# Substitutions in a minibinder against the RepA N-terminus

The binder covers a mixed surface on the N-terminus of replication initiator protein A (RepA) from Enterocloster clostridioformis. Helices supply charged, polar and leucine side chains, while neighbouring loops present aromatic rings and prolines. All structures and binding effects described here are predictions, not measurements.

Target: MTDYMAIDTDLPPYFFFPWFLMDMDLTLTAKLTYALLLDRARLSQLNGWTDKAGRVYIIFPIEKIAEMLGKSMTTAKNVLAELETVGLIERRRQQFSKPNHIYVKLPDGQKFSHP

Starting binder, 76 residues: MSYQELLELMEQLIEQLRVVMKRYKASGYSSKADKAEIAALRRQIDAVVDQIESLPPEDPSEHAHLLFDYNDALRP

Predicted starting complex, target first:
């Protein structure tokens, strides 16, 4: 069931999709995945999950990424590689017994472009 | 406690956190008692995480999933 948006309609839950992604030569799945990772990074930011250098990190198992996308594990792995290749994320192995960290990165000093 | 027992304890504490967080949200984030209980659960979970990470990793995948769940449970 659907209804028209009216002047008093409250928006449903949403997450940010930064405009700079529209300017990048990335697959649509990679753009969506980056926005989902950024949302998780914002949650880590709120919860104080930072490394010693003060950088926000996320712990996001590949199985969970695949689940959220409705895609295979192979697709999720390929998407993360695509994002890392263009410099939008960095993955780091941690000390023994600690899970891997994902760091979400943003374009340096760039204002968002809007068509 | 063994590694597996620590994972089970972590999972139980996260479930308690989800319950208290739901109650706190329902109060409009106004319950001082719920806020204090959330802070106490955070301290307990952090201590369990430190213990798990001090041991050889018998199940790093489950530990990572529990850490994801922990951070998720703190979503306001």
């Amino acid at each position: 069931m659907t209804d028209y948006m009216a002047i008093d309609t409250d928006l449903p839950p949403y997450f940010f999709f930064p405009w700079f992604l529209m300017d990048m030569d990335l697959t649509l799945t990679a753009k969506l995945t980056y926005a989902l990772l950024l949302d998780r990074a914002r949650l880590s930011q709120l919860n104080g999950w930072t490394d010693k250098a003060g950088r926000v990190y996320i712990i996001f198992p590949i199985e969970k990424i695949a689940e959220m996308l409705g895609k295979s594990m192979t697709t999720a792995k390929n998407v993360l590689a695509e994002l890392e290749t263009v410099g939008l994320i960095e993955r780091r192995r941690q000390q023994f017994s600690k899970p891997n960290h994902i760091y979400v990165k943003l374009p340096d000093g760039q204002k968002f472009s809007h068509p | 406690m063994s590694y597996q027992e620590l994972l089970e304890l972590m999972e139980q504490l996260i479930e308690q956190l989800r319950v208290v967080m739901k109650r706190y949200k329902a109060s409009g984030y106004s319950s001082k008692a719920d806020k204090a209980e959330i802070a106490a659960l955070r301290r307990q979970i952090d201590a369990v995480v430190d213990q798990i990470e001090s041991l050889p990793p018998e199940d790093p995948s489950e530990h990572a999933h529990l850490l994801f769940d922990y951070n998720d449970a703190l979503r306001p």

Most binder contacts come from helix 3 and its flanking loops. Each mutant is made from, and compared with, the best design so far, called the reference. Substituted residues always belong to the binder.

## H65W/F68D

His65 rests on the target's Pro61, while Phe68 lies against target residues Arg40, Phe60, Pro61 and Lys64. The modelled interface deteriorates sharply, leaving no reliable binding pose. Trading a ring for a short carboxylate plausibly sacrifices packing, though the bulky tryptophan may also contribute.

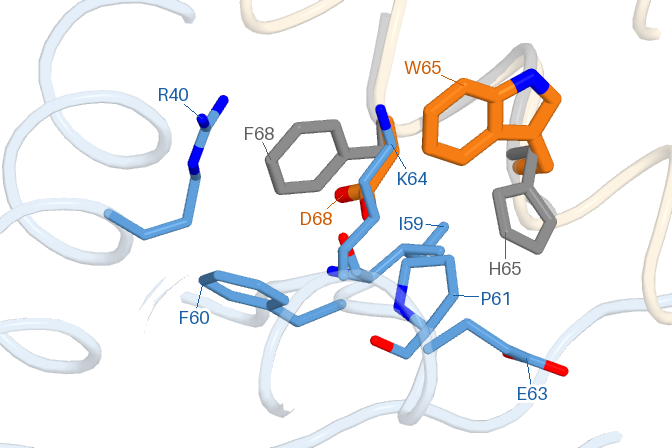
H65W/F68D overlaid on the reference pose near target Arg40, Phe60 and Pro61, with old side chains gray, new ones orange and target residues blue. These views use one predicted model apiece and draw its polar contacts as dashes; only those that persist from model to model count as bonds in the text.

## L55E/D69E

Leu55 grazes the target's Ser97, and Asp69 its Lys64. A severe deterioration follows, and the binder's modelled position becomes uncertain. Such light contacts do not explain the loss.

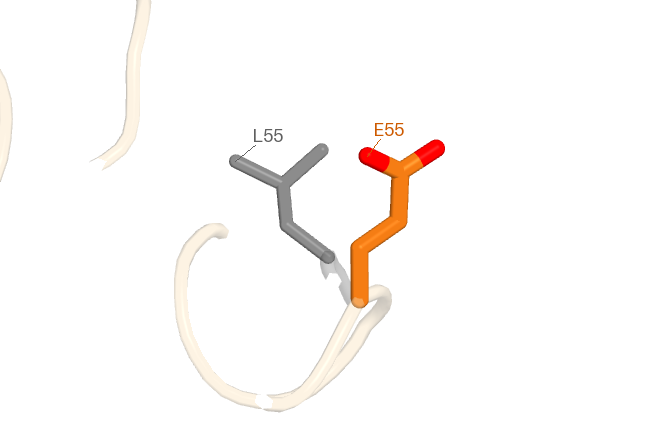
L55E overlaid on the reference pose, with no target residue near enough to draw.

## F68M/R75N

Methionine replaces the Phe68 ring, and asparagine replaces Arg75, which pairs with the target's Asp39 and touches Leu43, close to its like-charged Arg40 and Arg42. The modelled interface deteriorates greatly, with no dependable pose. Losing either the ring or the salt bridge could be responsible.

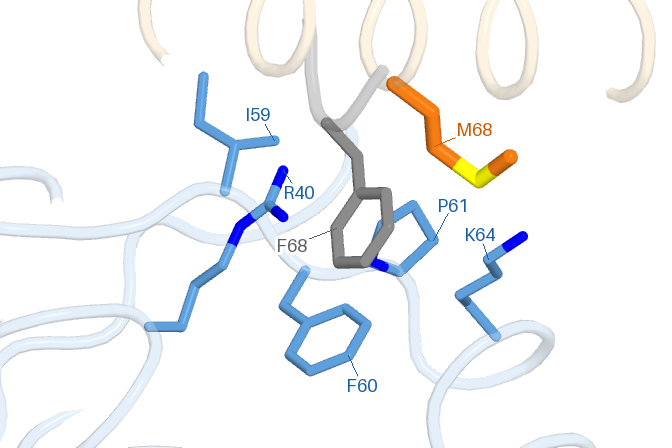
F68M beside target Arg40, Phe60, Pro61 and Lys64.

## F68V

Here only Phe68 changes, at its site around the target's Phe60 and Pro61. This suffices for the modelled interface to deteriorate drastically and lose its defined pose. Valine is hydrophobic, but probably too short to span the patch.

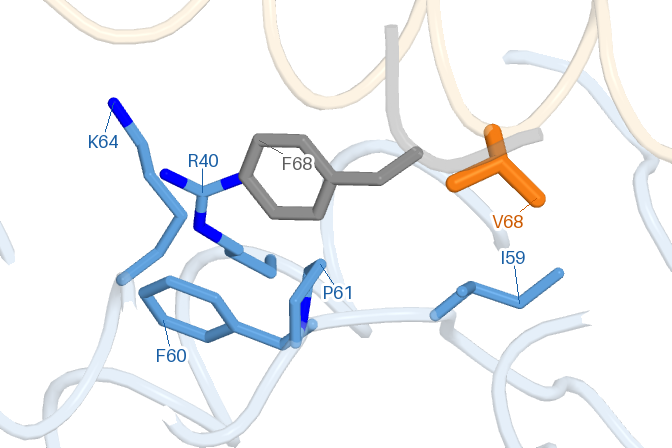
F68V beside target Arg40, Phe60, Pro61 and Lys64.

## L55M

Methionine takes the place of loop residue Leu55, which just reaches the target's Ser97. Although the exchange is conservative, the modelled interface deteriorates steeply and the pose is unresolved. The contacts offer no explanation; the starting pose may simply be easy to upset.

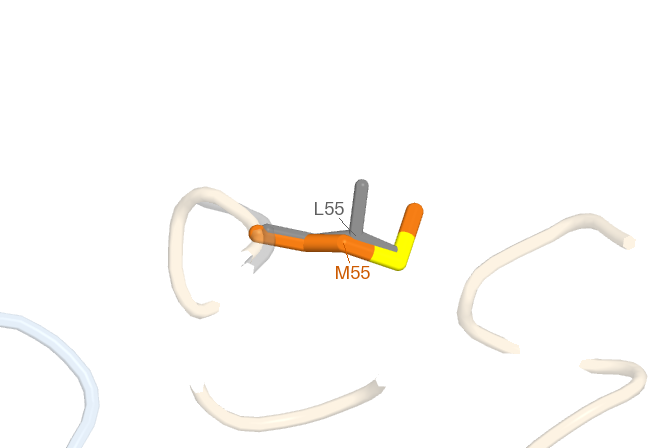
L55M overlaid on the reference pose, with no target residue within drawing range.

## P57A/L74I

Pro57 sits against the target's Phe96 and Ser97, and Leu74 against its Asn47. The mutant has no trustworthy pose, a major deterioration of the modelled interface. Alanine may loosen the loop, or β-branched isoleucine may suit the helix poorly.

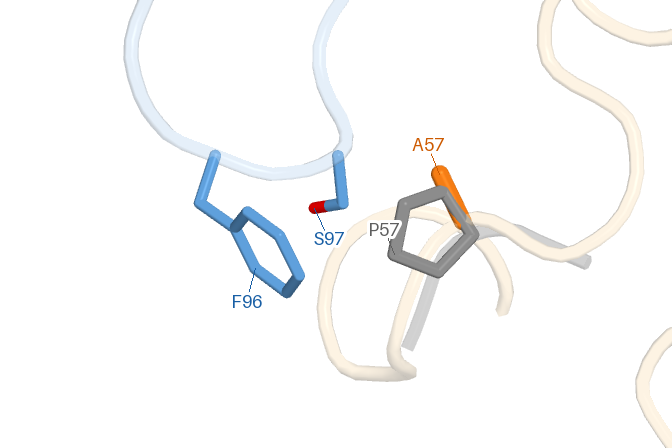
P57A overlaid on the reference pose beside target Phe96 and Ser97.

## F68H/N71Q

Phe68 changes along with Asn71, which touches the target's Leu43 and Trp49 and hydrogen-bonds to Ser44 and Asn47. The modelled interface deteriorates so far that placement is uncertain. A smaller, more polar ring may pack badly, or the longer amide may misplace its hydrogen bonds.

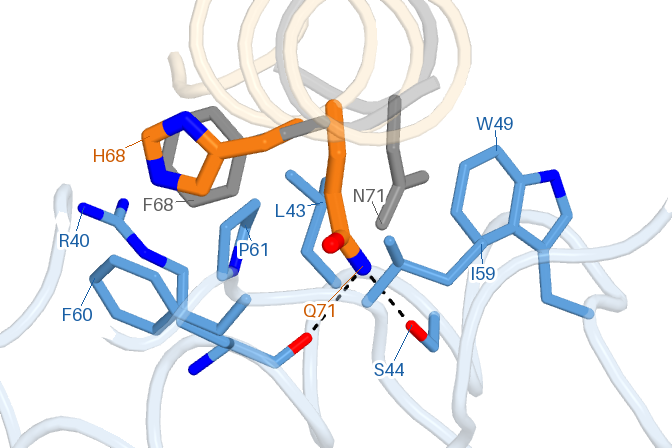
F68H/N71Q among target Arg40, Ser44, Trp49 and Phe60.

## D69Y/P76A

Asp69 and the terminal Pro76 make only glancing contacts, with the target's Lys64 and Leu43 respectively. Deterioration of the modelled interface is nevertheless severe, and no clear pose emerges. These contacts leave the cause unexplained.

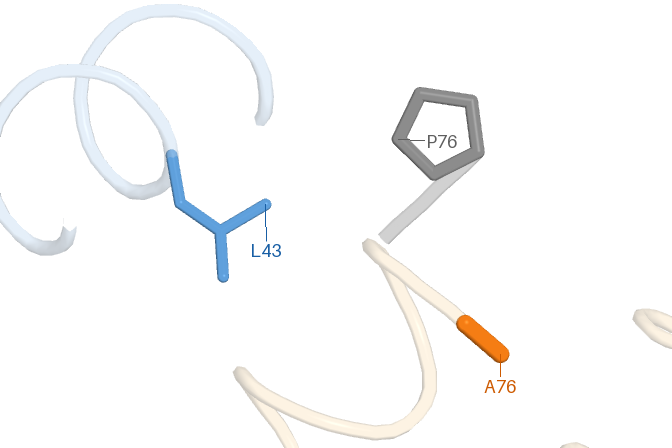
P76A overlaid on the reference pose beside target Leu43.

## P56I/N71L

Pro56 brushes the target's Phe96, while Asn71 hydrogen-bonds to its Ser44 and Asn47. The modelled interface deteriorates heavily, without a credible pose. Leucine's side chain cannot hydrogen-bond, but altered loop geometry at position 56 could equally be the cause.

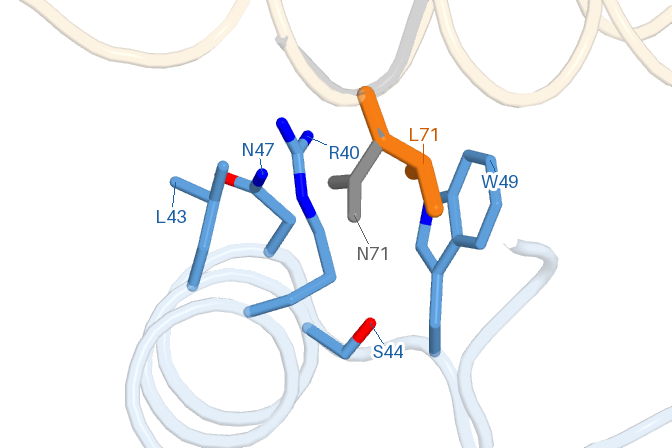
N71L overlaid on the reference pose near target Leu43, Ser44, Asn47 and Trp49.

## F68E

Glutamate replaces Phe68, whose neighbours include the target's positively charged Arg40 and Lys64. The result is a large deterioration of the modelled interface and an unsettled pose. Complementary charge apparently cannot replace a flat, nonpolar face, which can pack against even the aliphatic stems of these basic residues.

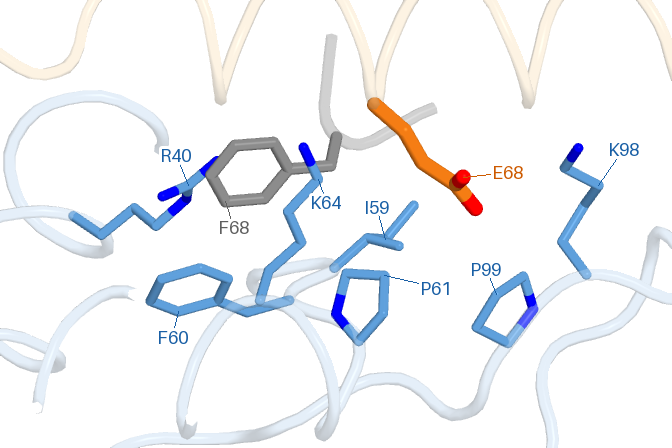
F68E near target Arg40, Phe60, Pro61 and Lys64.

## R42L/L67F

The binder's Arg42 hydrogen-bonds to the backbone of target Asn47, and Leu67 nestles against target Trp49, Ile59 and Pro99. The modelled interface deteriorates sharply, yielding no reliable arrangement. A lost hydrogen bond, crowding by the new ring, or both may be at work.

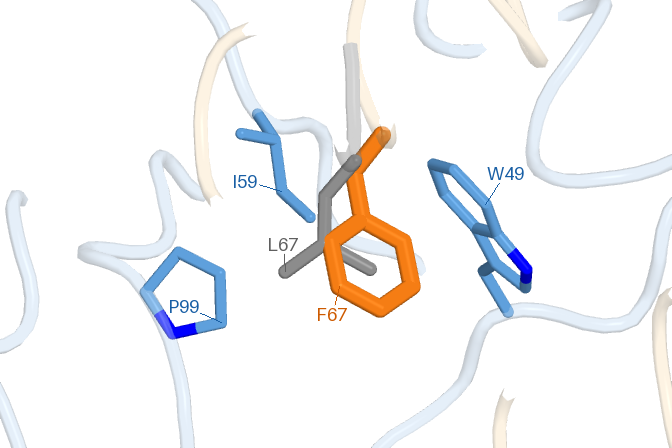
L67F beside target Trp49, Ile59 and Pro99.

## A64E

Ala64, in helix 3, only skims the target's Ile59, Pro61 and Pro99. With glutamate, the modelled interface improves, and this mutant becomes the reference. Glu64 lies against Ile59 and Pro61, so its extra methylene groups probably add enough packing to outweigh the nearby like charge of target Glu63.

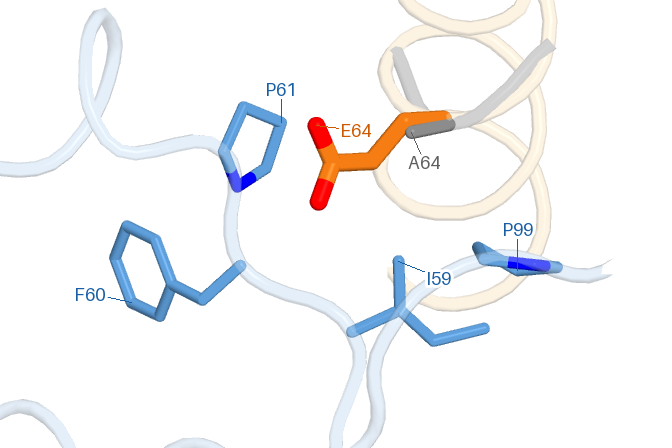
A64E beside target Ile59, Phe60, Pro61 and Pro99.

## L74F

On the A64E background, phenylalanine replaces Leu74, which leans on the target's Asn47. The modelled interface is essentially unchanged, so the reference keeps leucine. Phe74 touches the same residue, and a hydrogen bond from the binder's Asn71 backbone to Asn47 reappears. The ring finds no additional partner, which may explain the lack of gain.

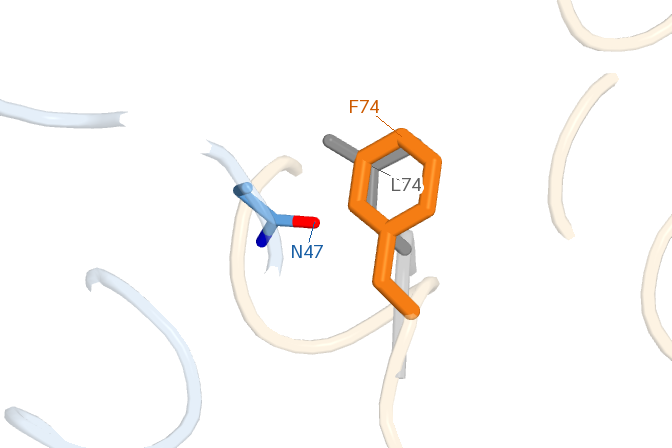
L74F beside target Asn47.

## F68L

Leucine is tried in place of Phe68, which still contacts the target's Arg40, Phe60, Pro61 and Lys64. Even with Glu64 present, the modelled interface deteriorates greatly and the pose is ill-defined. Together with F68V and F68E, this suggests a need for the ring's breadth and shape, beyond hydrophobicity alone.

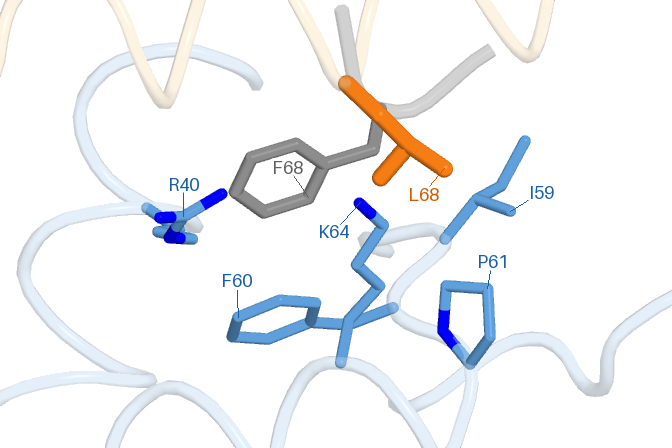
F68L beside target Arg40, Phe60, Pro61 and Lys64.

## E53H

Glu53, in helix 2, rests against the target's Lys98. Histidine brings a steep deterioration of the modelled interface, with no convincing pose. Losing a negative charge beside lysine may matter, although the original contact is packing rather than a salt bridge.

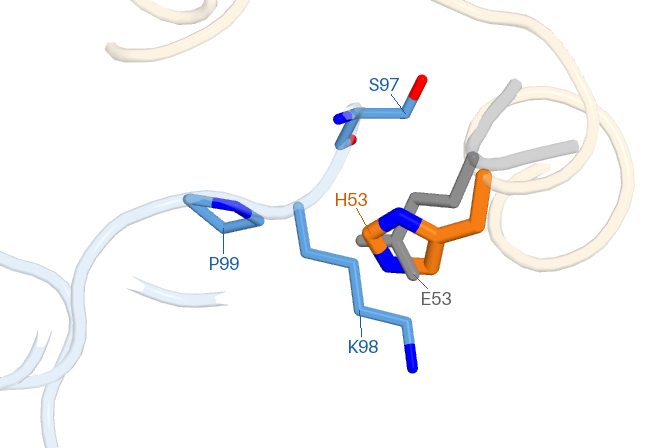
E53H overlaid on the reference pose near target Ser97, Lys98 and Pro99.

## H65Y/F68L

His65 now touches the target's Pro61, Glu63 and Lys64, next to the Phe68 site. With both residues replaced, the modelled interface deteriorates severely and placement remains uncertain. F68L alone does the same, so tyrosine offers no rescue, but its own effect is unknown.

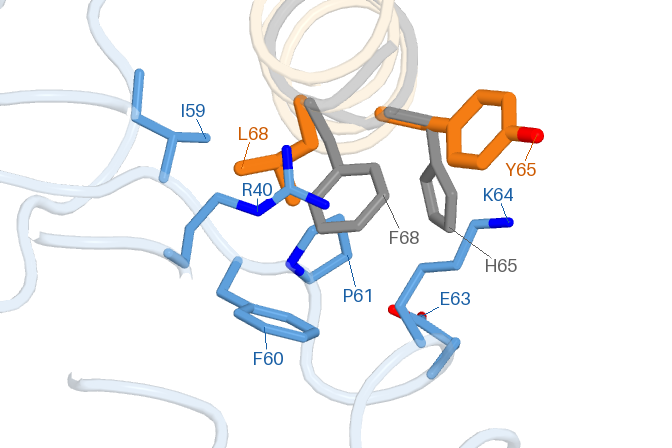
H65Y/F68L overlaid on the reference pose near target Phe60, Pro61, Glu63 and Lys64.

## N71H/D72E

Asn71 contacts the target's Leu43 and Trp49 and hydrogen-bonds to Ser44 and Asn47, while Asp72 forms a salt bridge with its Arg40. The modelled interface improves greatly, and both substitutions are kept.

His71 retains only the Trp49 contact, and Glu72 preserves the salt bridge. Binder Leu74 takes up packing against Trp49 as Leu67 and Tyr70 leave it. Binder Arg42 gains a hydrogen bond to Asn47, while the Leu55 backbone loses one to target Ser97. A ring may suit Trp49 better, or the longer acid may reach Arg40 more comfortably; neither substitution is tested alone.

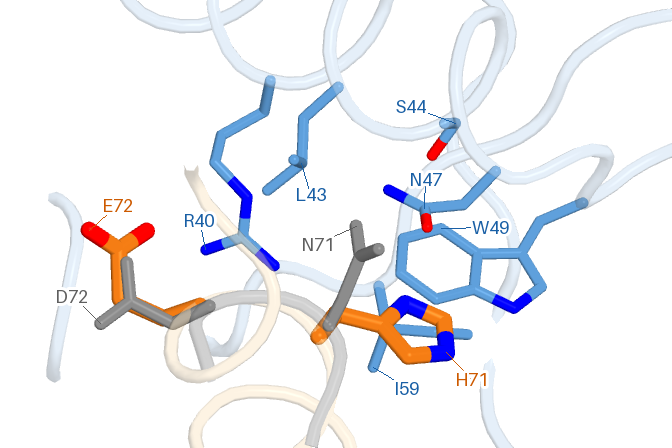
N71H/D72E near target Arg40, Leu43, Asn47 and Trp49.

## The final design: A64E/N71H/D72E

The best design carries these three substitutions, all in helix 3. Its interface is confidently predicted and greatly improved over the start.

Final binder: MSYQELLELMEQLIEQLRVVMKRYKASGYSSKADKAEIAALRRQIDAVVDQIESLPPEDPSEHEHLLFDYHEALRP

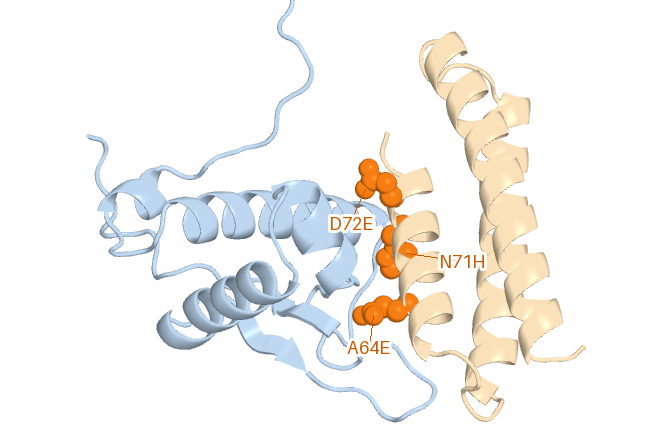
The final complex, with the target pale blue, the binder pale orange and side chains that differ from the start as orange spheres.

## What this target wants from a binder

The predictions most clearly favor phenylalanine at binder position 68, against the target's Arg40, Phe60, Pro61 and Lys64. They also favor glutamate over alanine at 64, reaching target Pro61, and the combination of His71 against target Trp49 with Glu72 paired to target Arg40. Position 74 accepts leucine or phenylalanine, at least on the A64E background.

Supporting contacts join binder Arg42 to target Asn47, Pro57 to Phe96, His65 to Pro61, Leu67 to Pro99 and Arg75 to Asp39. These are worth preserving, although their individual contributions are not isolated.

The predictions argue against aliphatic or acidic residues at 68, histidine at 53 beside target Lys98, and methionine at 55. Even lightly contacting positions deserve caution, because small changes there can unsettle the modelled pose.